Biochemist: The target's very first residue, a methionine, lies in this site beside a mostly helical surface. The protein is a transcriptional regulator from Demequina lutea, or possibly one domain of it.

Target sequence: MGILTVTHQARRADFTYLRDALGLTAGNLSQHLTVLEDAGLITVEKGYEGKRARTWVQLTRDGKQALRDEIATLKSLIGTIDGA

Starting nanobody: EVQLVESGGGLVQPGGSLRLSCAASGVTSSINAMGWFRQAPGKGREFVATHSRFSSSSRTNYADSVKGRFTISRDNAGNSVYLQMNSLRAEDTAVYYCLFLDLSLFSADDDSLYWGQGTQVTVSS

Modelled complex:
Amino acid sequence: MGILTVTHQARRADFTYLRDALGLTAGNLSQHLTVLEDAGLITVEKGYEGKRARTWVQLTRDGKQALRDEIATLKSLIGTIDGA
Amino acid sequence: EVQLVESGGGLVQPGGSLRLSCAASGVTSSINAMGWFRQAPGKGREFVATHSRFSSSSRTNYADSVKGRFTISRDNAGNSVYLQMNSLRAEDTAVYYCLFLDLSLFSADDDSLYWGQGTQVTVSS
């Protein structure tokens, strides 16, 4: 899931940044963020930069743990292949 | 690609119970979220419940309006999700949609979120 990875790398990611970095439509990204927020993996904060509306995304503790668990699984899989 | 098949909707009296089921096929990762959204006539799609699976843990989350009445669960294989709906009210009347979100690092973001066709739940005397 590129959304979690890119958001973690940025520590806090703007909606437009995520859309452009991942090549998603605004509608597709918005649906993913809604589901991820409702699953408790991200927080979505809406605010303003001057008069321009901005949407900010951060991983929750659970979102960071989910990403770490996925990375650990991949490392274990790679180690199994090498150790064969 | 993931395909979702929902079942279990129907007509029920207030205070009654229903159990919704959603079976996922084509799943290639055990790291995923499944759950339910609902849409009442003339309203937007509303979150109901999610069950997220990770390599060593899992998490459930519920909308405030259904806490204590609805319970989300999965089968042992994790490819089916269930919603036990108790103490049903008229405001629970909606089309209930199953969702699947692939959380694996190998998933393409534009091919990771899937929706079912929906199943009608009607709570009326």

How do they meet?

Structural biologist: Every structure and binding outcome here is computed, not measured. Numbering is sequential along each chain, with no antibody scheme. The nanobody's CDR3 covers target M1, H32, V35, L41 and L74. CDR1 and CDR2 reach an acidic helix bearing target D62, D69 and E70, while framework residues rest near target T34 and D38.

Biochemist: What does the nanobody mutation F106V do?

Structural biologist: It ranks worse, so the starting design remains the current lead. The CDR3 phenylalanine lies against target L74, and valine may be too short to reach it. The variant has no reliable pose to confirm that.

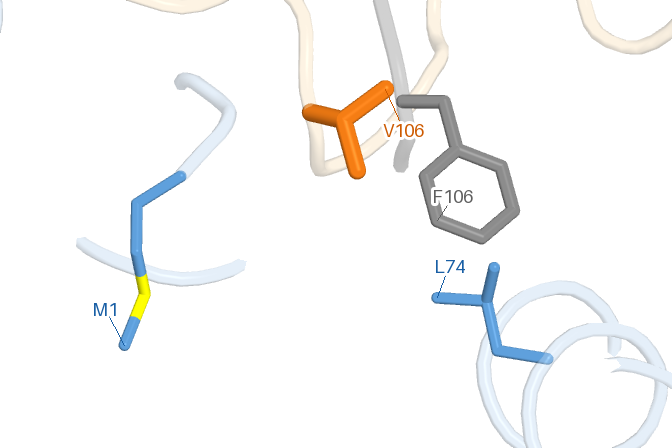
F106V near target M1 and L74, with the old side chain gray, the new one orange and target residues blue. In every panel, a dashed line is a polar contact in that particular model; some don't hold up in repeat predictions, and the text doesn't count them.

Biochemist: And S55G+L101F?

Structural biologist: Predicted binding is weaker. In CDR2, S55 only grazes target D69 and T73, while CDR3's L101 nestles against target M1, V35 and L36. The variant cannot be placed confidently; a looser loop or a crowding ring could be responsible.

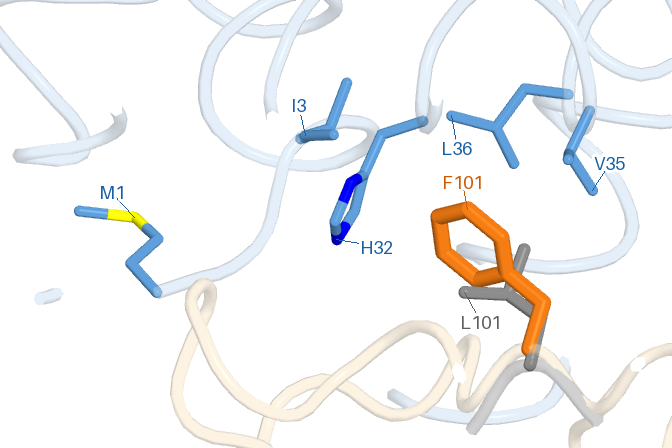
L101F beside target M1, H32, V35 and L36.

Biochemist: How does A33V+S55L fare?

Structural biologist: It ranks far better and becomes the current lead. CDR1's V33 touches target A39, where alanine had no steady partner. Binder L55 rests on target D69 and hydrogen-bonds to it through its own backbone. Binder I31 also gains target D69, and binder F106 gains target L77. Larger nonpolar side chains plausibly fill gaps, though their contributions cannot be separated.

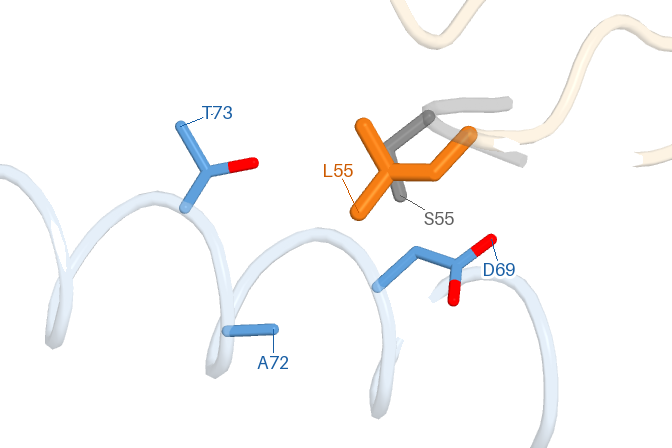
S55L with target D69, A72 and T73.

Biochemist: What about I31P in CDR1?

Structural biologist: It comes out far behind in the prediction. Proline keeps the contact with target E70 but loses target D69, as does binder L55, hydrogen bond included. Its rigid ring and missing backbone NH may unsettle the neighbouring loops.

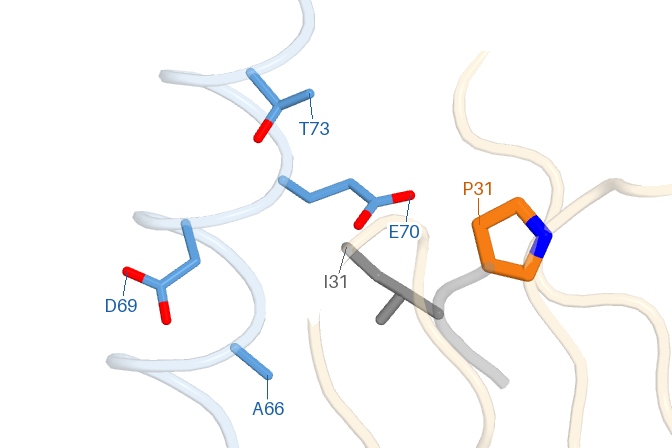
I31P near target A66, D69, E70 and T73.

Biochemist: What happens with L103Y+S104A+L105F?

Structural biologist: Predicted binding is much weaker. In the current lead, binder L103 touches target L41, binder S104 pairs backbones with target M1, and binder L105 meets target E70 and I71. Aromatic rings may not fit the leucines' spaces, but the new pose is uncertain.

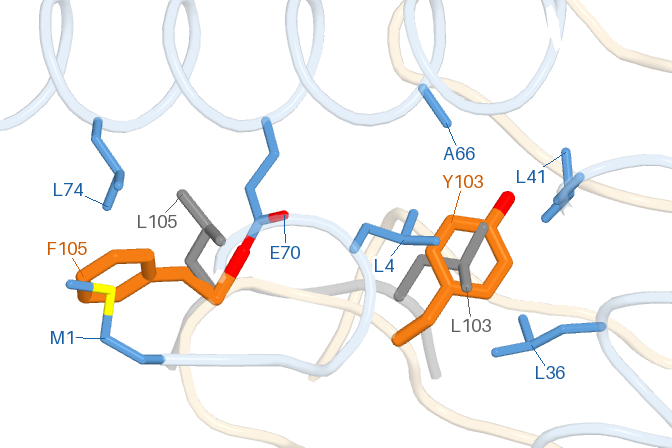
L103Y+L105F among target M1, L41, E70 and L74.

Biochemist: And D102F, also in CDR3?

Structural biologist: It is predicted to be strongly deleterious. Either side chain merely brushes target M1, so local contacts don't explain it. Farther away, binder I31 loses target D69 and E70, and binder L55 loses its hydrogen bond. The aspartate may help shape the loop.

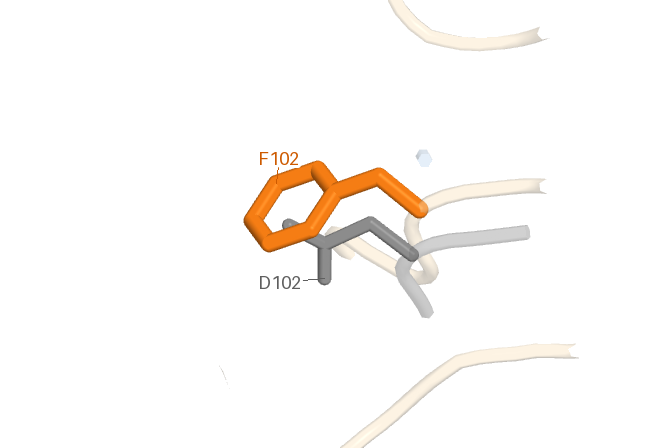
D102F, with no target residue close enough to draw.

Biochemist: What does the round with R59Q show?

Structural biologist: It ranks far worse, with no dependable pose. CDR2's R59 forms a salt bridge with target D62. Glutamine is shorter and neutral, which suggests that charge and reach matter here.

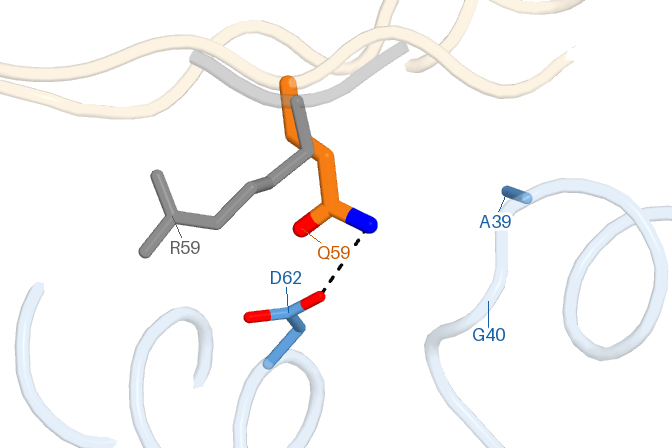
R59Q beside target A39, G40 and D62.

Biochemist: How about L55I+D110S?

Structural biologist: The pair comes out behind in the prediction. Isoleucine retains the packing and backbone bond to target D69, and CDR3 position 110 still only skims target L24 and N28. The contacts offer no explanation.

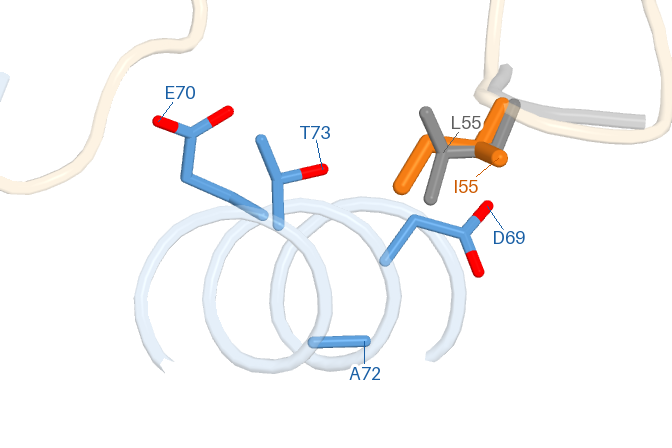
L55I with target D69, E70, A72 and T73.

Biochemist: And T50D?

Structural biologist: It is expected to reduce affinity sharply, and its placement is unresolved. CDR2's T50 sits on target A39. Aspartate would probably bury a negative charge there, next to the target's acidic D38.

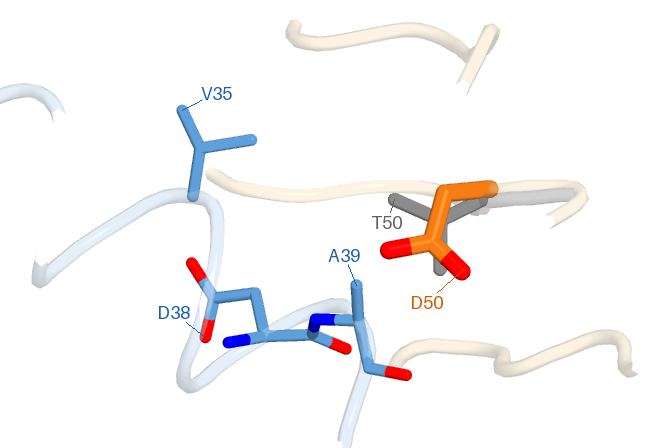
T50D laid onto the earlier design's pose, near target V35, D38 and A39.

Biochemist: What comes of L103Y+D109S?

Structural biologist: Predicted binding is far weaker, without a trustworthy pose. CDR3's D109 touches target M1, G2, I3 and L24 and hydrogen-bonds to the backbone of target G2. A carboxylate suits the exposed NH groups at a helix's start, so serine may be a poor substitute. Tyrosine crowding target L41 is equally possible.

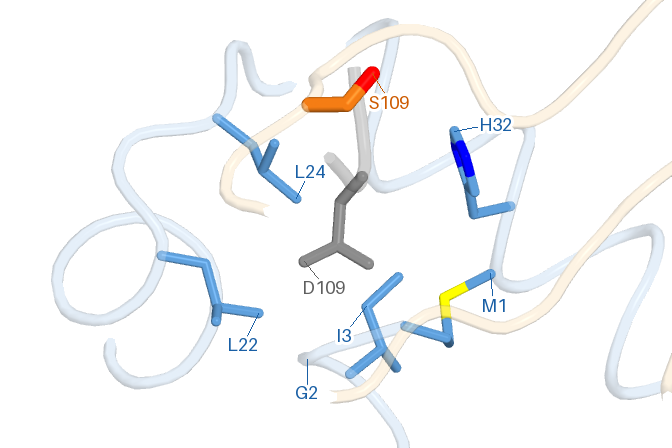
D109S laid onto the earlier design's pose, near target M1, G2, I3, L24 and H32.

Biochemist: What about I31G?

Structural biologist: It comes out ahead in the prediction and joins the current lead. Isoleucine's packing against target D69 and E70 gives way to a hydrogen bond from glycine's backbone to E70. That glutamate also gains contact with binder L103 and loses its bond to binder L105. Together with proline's result, this suggests backbone freedom matters more here than bulk.

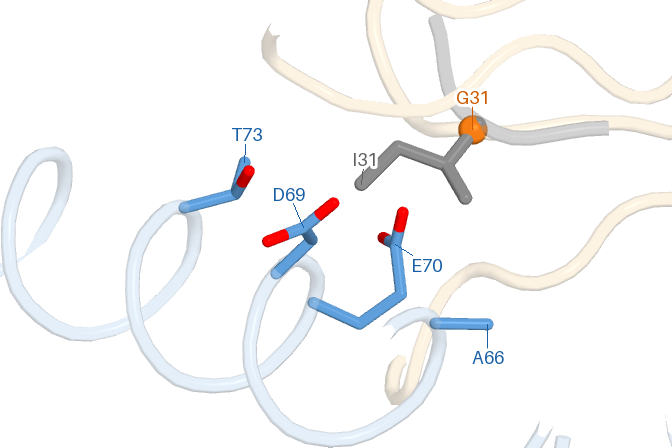
I31G near target A66, D69, E70 and T73.

Biochemist: How does F54W+L105D do?

Structural biologist: It ranks far worse, and no pose is convincing. CDR2's F54 lies on target L41 and A66, and binder L105 on target E70, I71 and L74. Tryptophan may be oversized, or aspartate may be ill-suited to a greasy patch beside a glutamate.

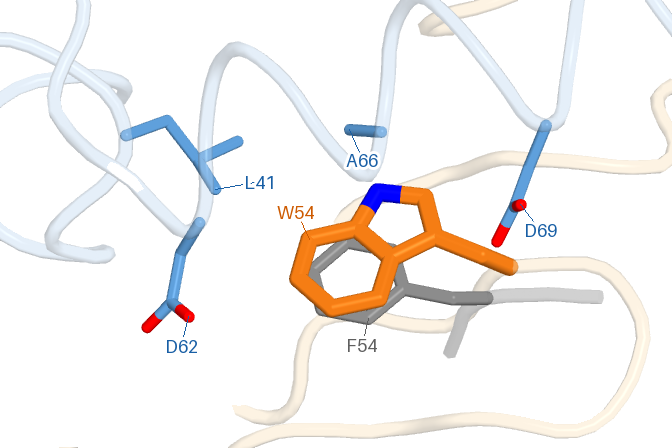
F54W with target L41, D62, A66 and D69.

Biochemist: And L55T+L103R?

Structural biologist: The pair is predicted to be highly deleterious. Binder L55 contacts target D69, and binder L103 contacts target L41 and E70. Threonine offers less surface and arginine may force charge against a leucine, though the variant's geometry is too uncertain to tell.

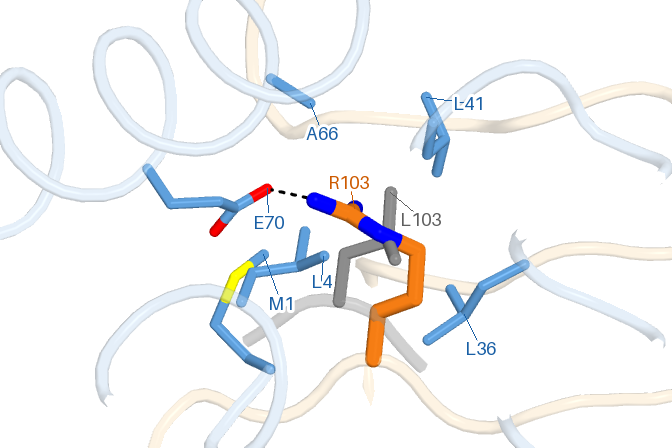
L103R among target L4, L36, L41 and E70.

Biochemist: What does S30V+S107G do?

Structural biologist: It falls far behind in the prediction. Before and after, CDR1 position 30 hardly reaches target E70, and CDR3 position 107 hardly reaches target M1. However, binder G31 loses its hydrogen bond, and binder L55 moves from target D69 to target E70 and T73, suggesting an indirect effect on loop placement.

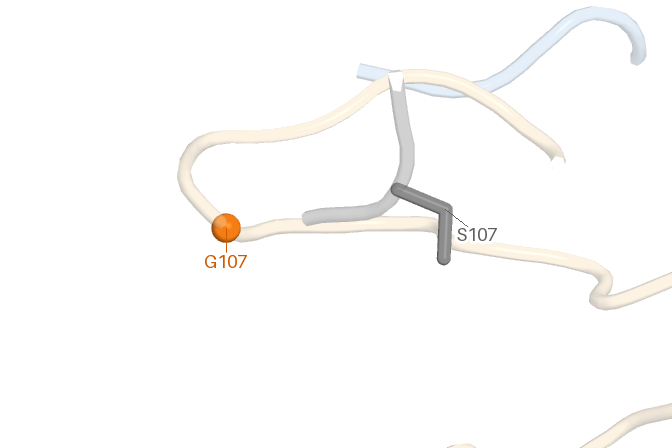
S107G with the old binder laid onto the new pose and no target residue close enough to draw.

Biochemist: And the round with S52V+S57G+D111R?

Structural biologist: Predicted binding is stronger, and all three enter the current lead. CDR2's V52 presses on target A39 and L41, whereas serine only grazed A39. Binder positions 57 and 111 have no steady contact either way. Binder F54 shifts from target L41 to target D62 and Q65, and binder T50 replaces binder N61 in bonding to target D38's backbone. Valine's nonpolar packing is a plausible contributor, but no variant isolates it.

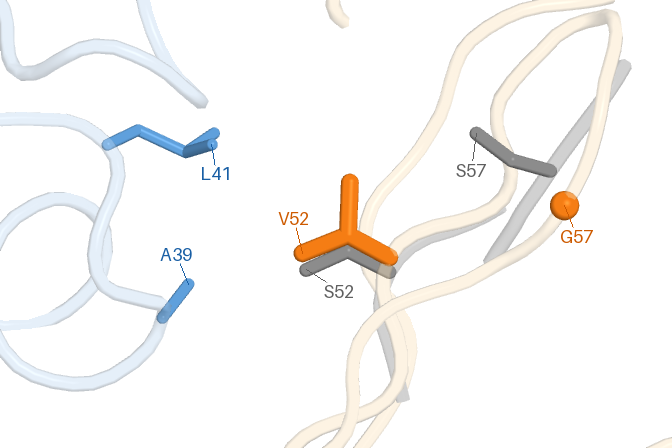
S52V+S57G with target A39 and L41.

Biochemist: What about R59T+L103V?

Structural biologist: It ranks far worse. Threonine gives up the salt bridge to target D62, and valine scarcely reaches target L41. Binder L101, S104 and D109 also lose interactions with target M1. Both replacements seem too short, and new contacts elsewhere apparently don't compensate.

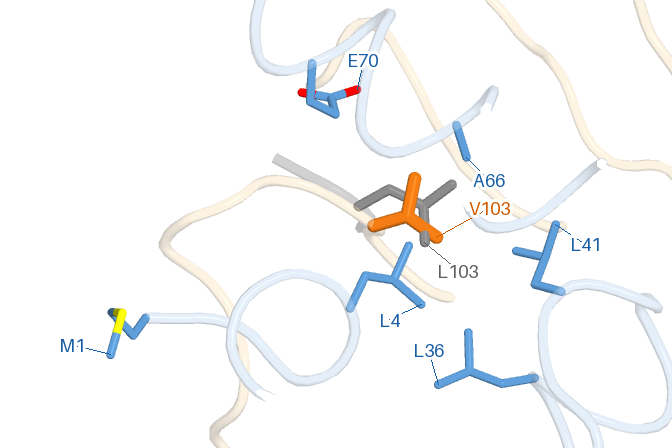
L103V among target M1, L4, L36, L41 and E70.

Biochemist: How does L55Y+L113N fare?

Structural biologist: It is expected to reduce affinity greatly, with no credible pose. CDR3's L113 covers target Q31, H32 and V35, a job polar asparagine may do poorly. Tyrosine could also disturb the fit that binder L55 has with target D69.

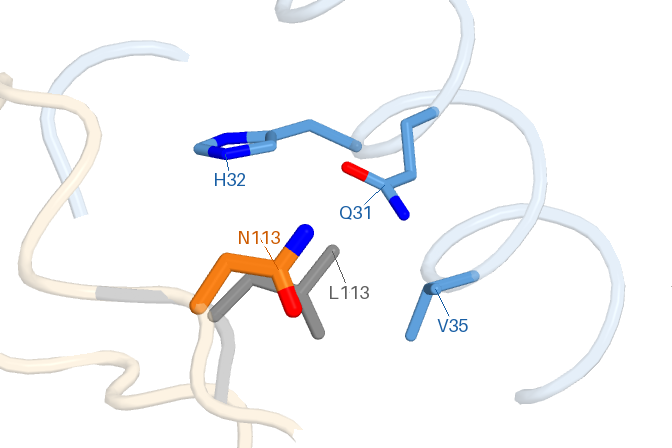
L113N beside target Q31, H32 and V35.

Biochemist: And L99F+L113G?

Structural biologist: Predicted binding is much weaker. CDR3 position 99 still meets target V35, but glycine reduces leucine's packing to a faint touch on target H32. Binder S112 loses its hydrogen bond to that histidine, and framework W115 loses target V35. Removing binder L113 looks costly, although phenylalanine may contribute.

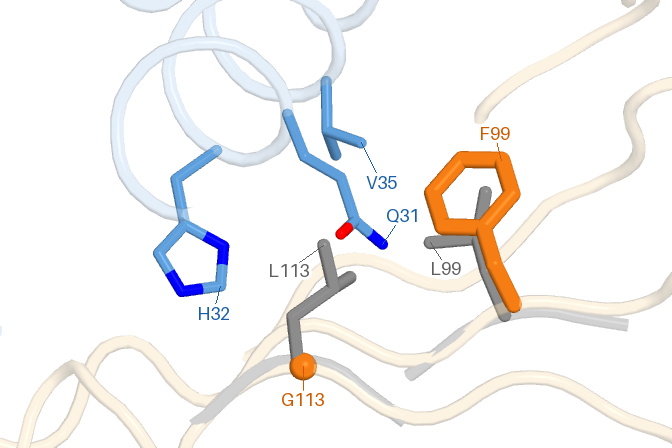
L99F+L113G with target Q31, H32 and V35.

Biochemist: Which design is best overall?

Structural biologist: The one carrying I31G+A33V+S52V+S55L+S57G+D111R. It ranks far better than the start, and its interface is confidently predicted.

Its sequence: EVQLVESGGGLVQPGGSLRLSCAASGVTSSGNVMGWFRQAPGKGREFVATHVRFLSGSRTNYADSVKGRFTISRDNAGNSVYLQMNSLRAEDTAVYYCLFLDLSLFSADDRSLYWGQGTQVTVSS

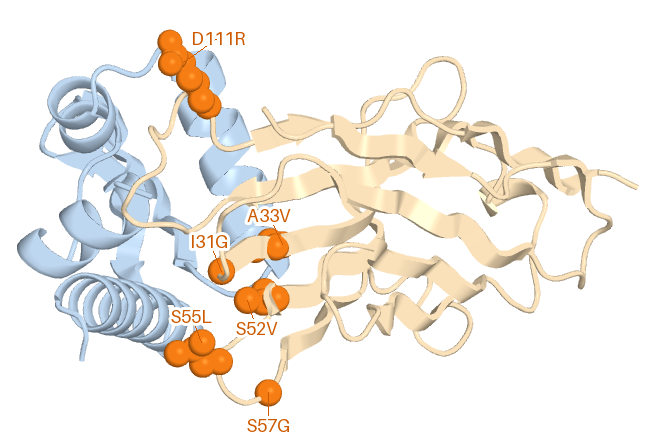
The whole final complex, target pale blue and binder pale orange, with side chains that differ from the start as orange spheres.

Biochemist: So what does this target want from a binder?

Structural biologist: The predictions favor moderately sized nonpolar side chains over its hydrophobic surface: binder V33 and V52 on target A39, binder L103 on target L41, and binder L99, L101 and L113 around target V35. They also favor binder L105 against target I71 and the aromatic binder F106 against target L74 and L77. Many of these preferences rest on combined mutations.

Along the acidic helix, they favor binder R59's positive charge at target D62, with backbone bonds from binder L55 to target D69 and from a flexible binder G31 to target E70. At the target's N-terminus, the favored design keeps binder S104's backbone pairing and binder D109's carboxylate.

On the binder, they argue against proline at 31, aspartate at 50 and losing the charge at 59, and more tentatively against making the CDR3 leucines aromatic, polar or smaller. Even binder D102, which hardly meets the target, is predicted to be worth keeping.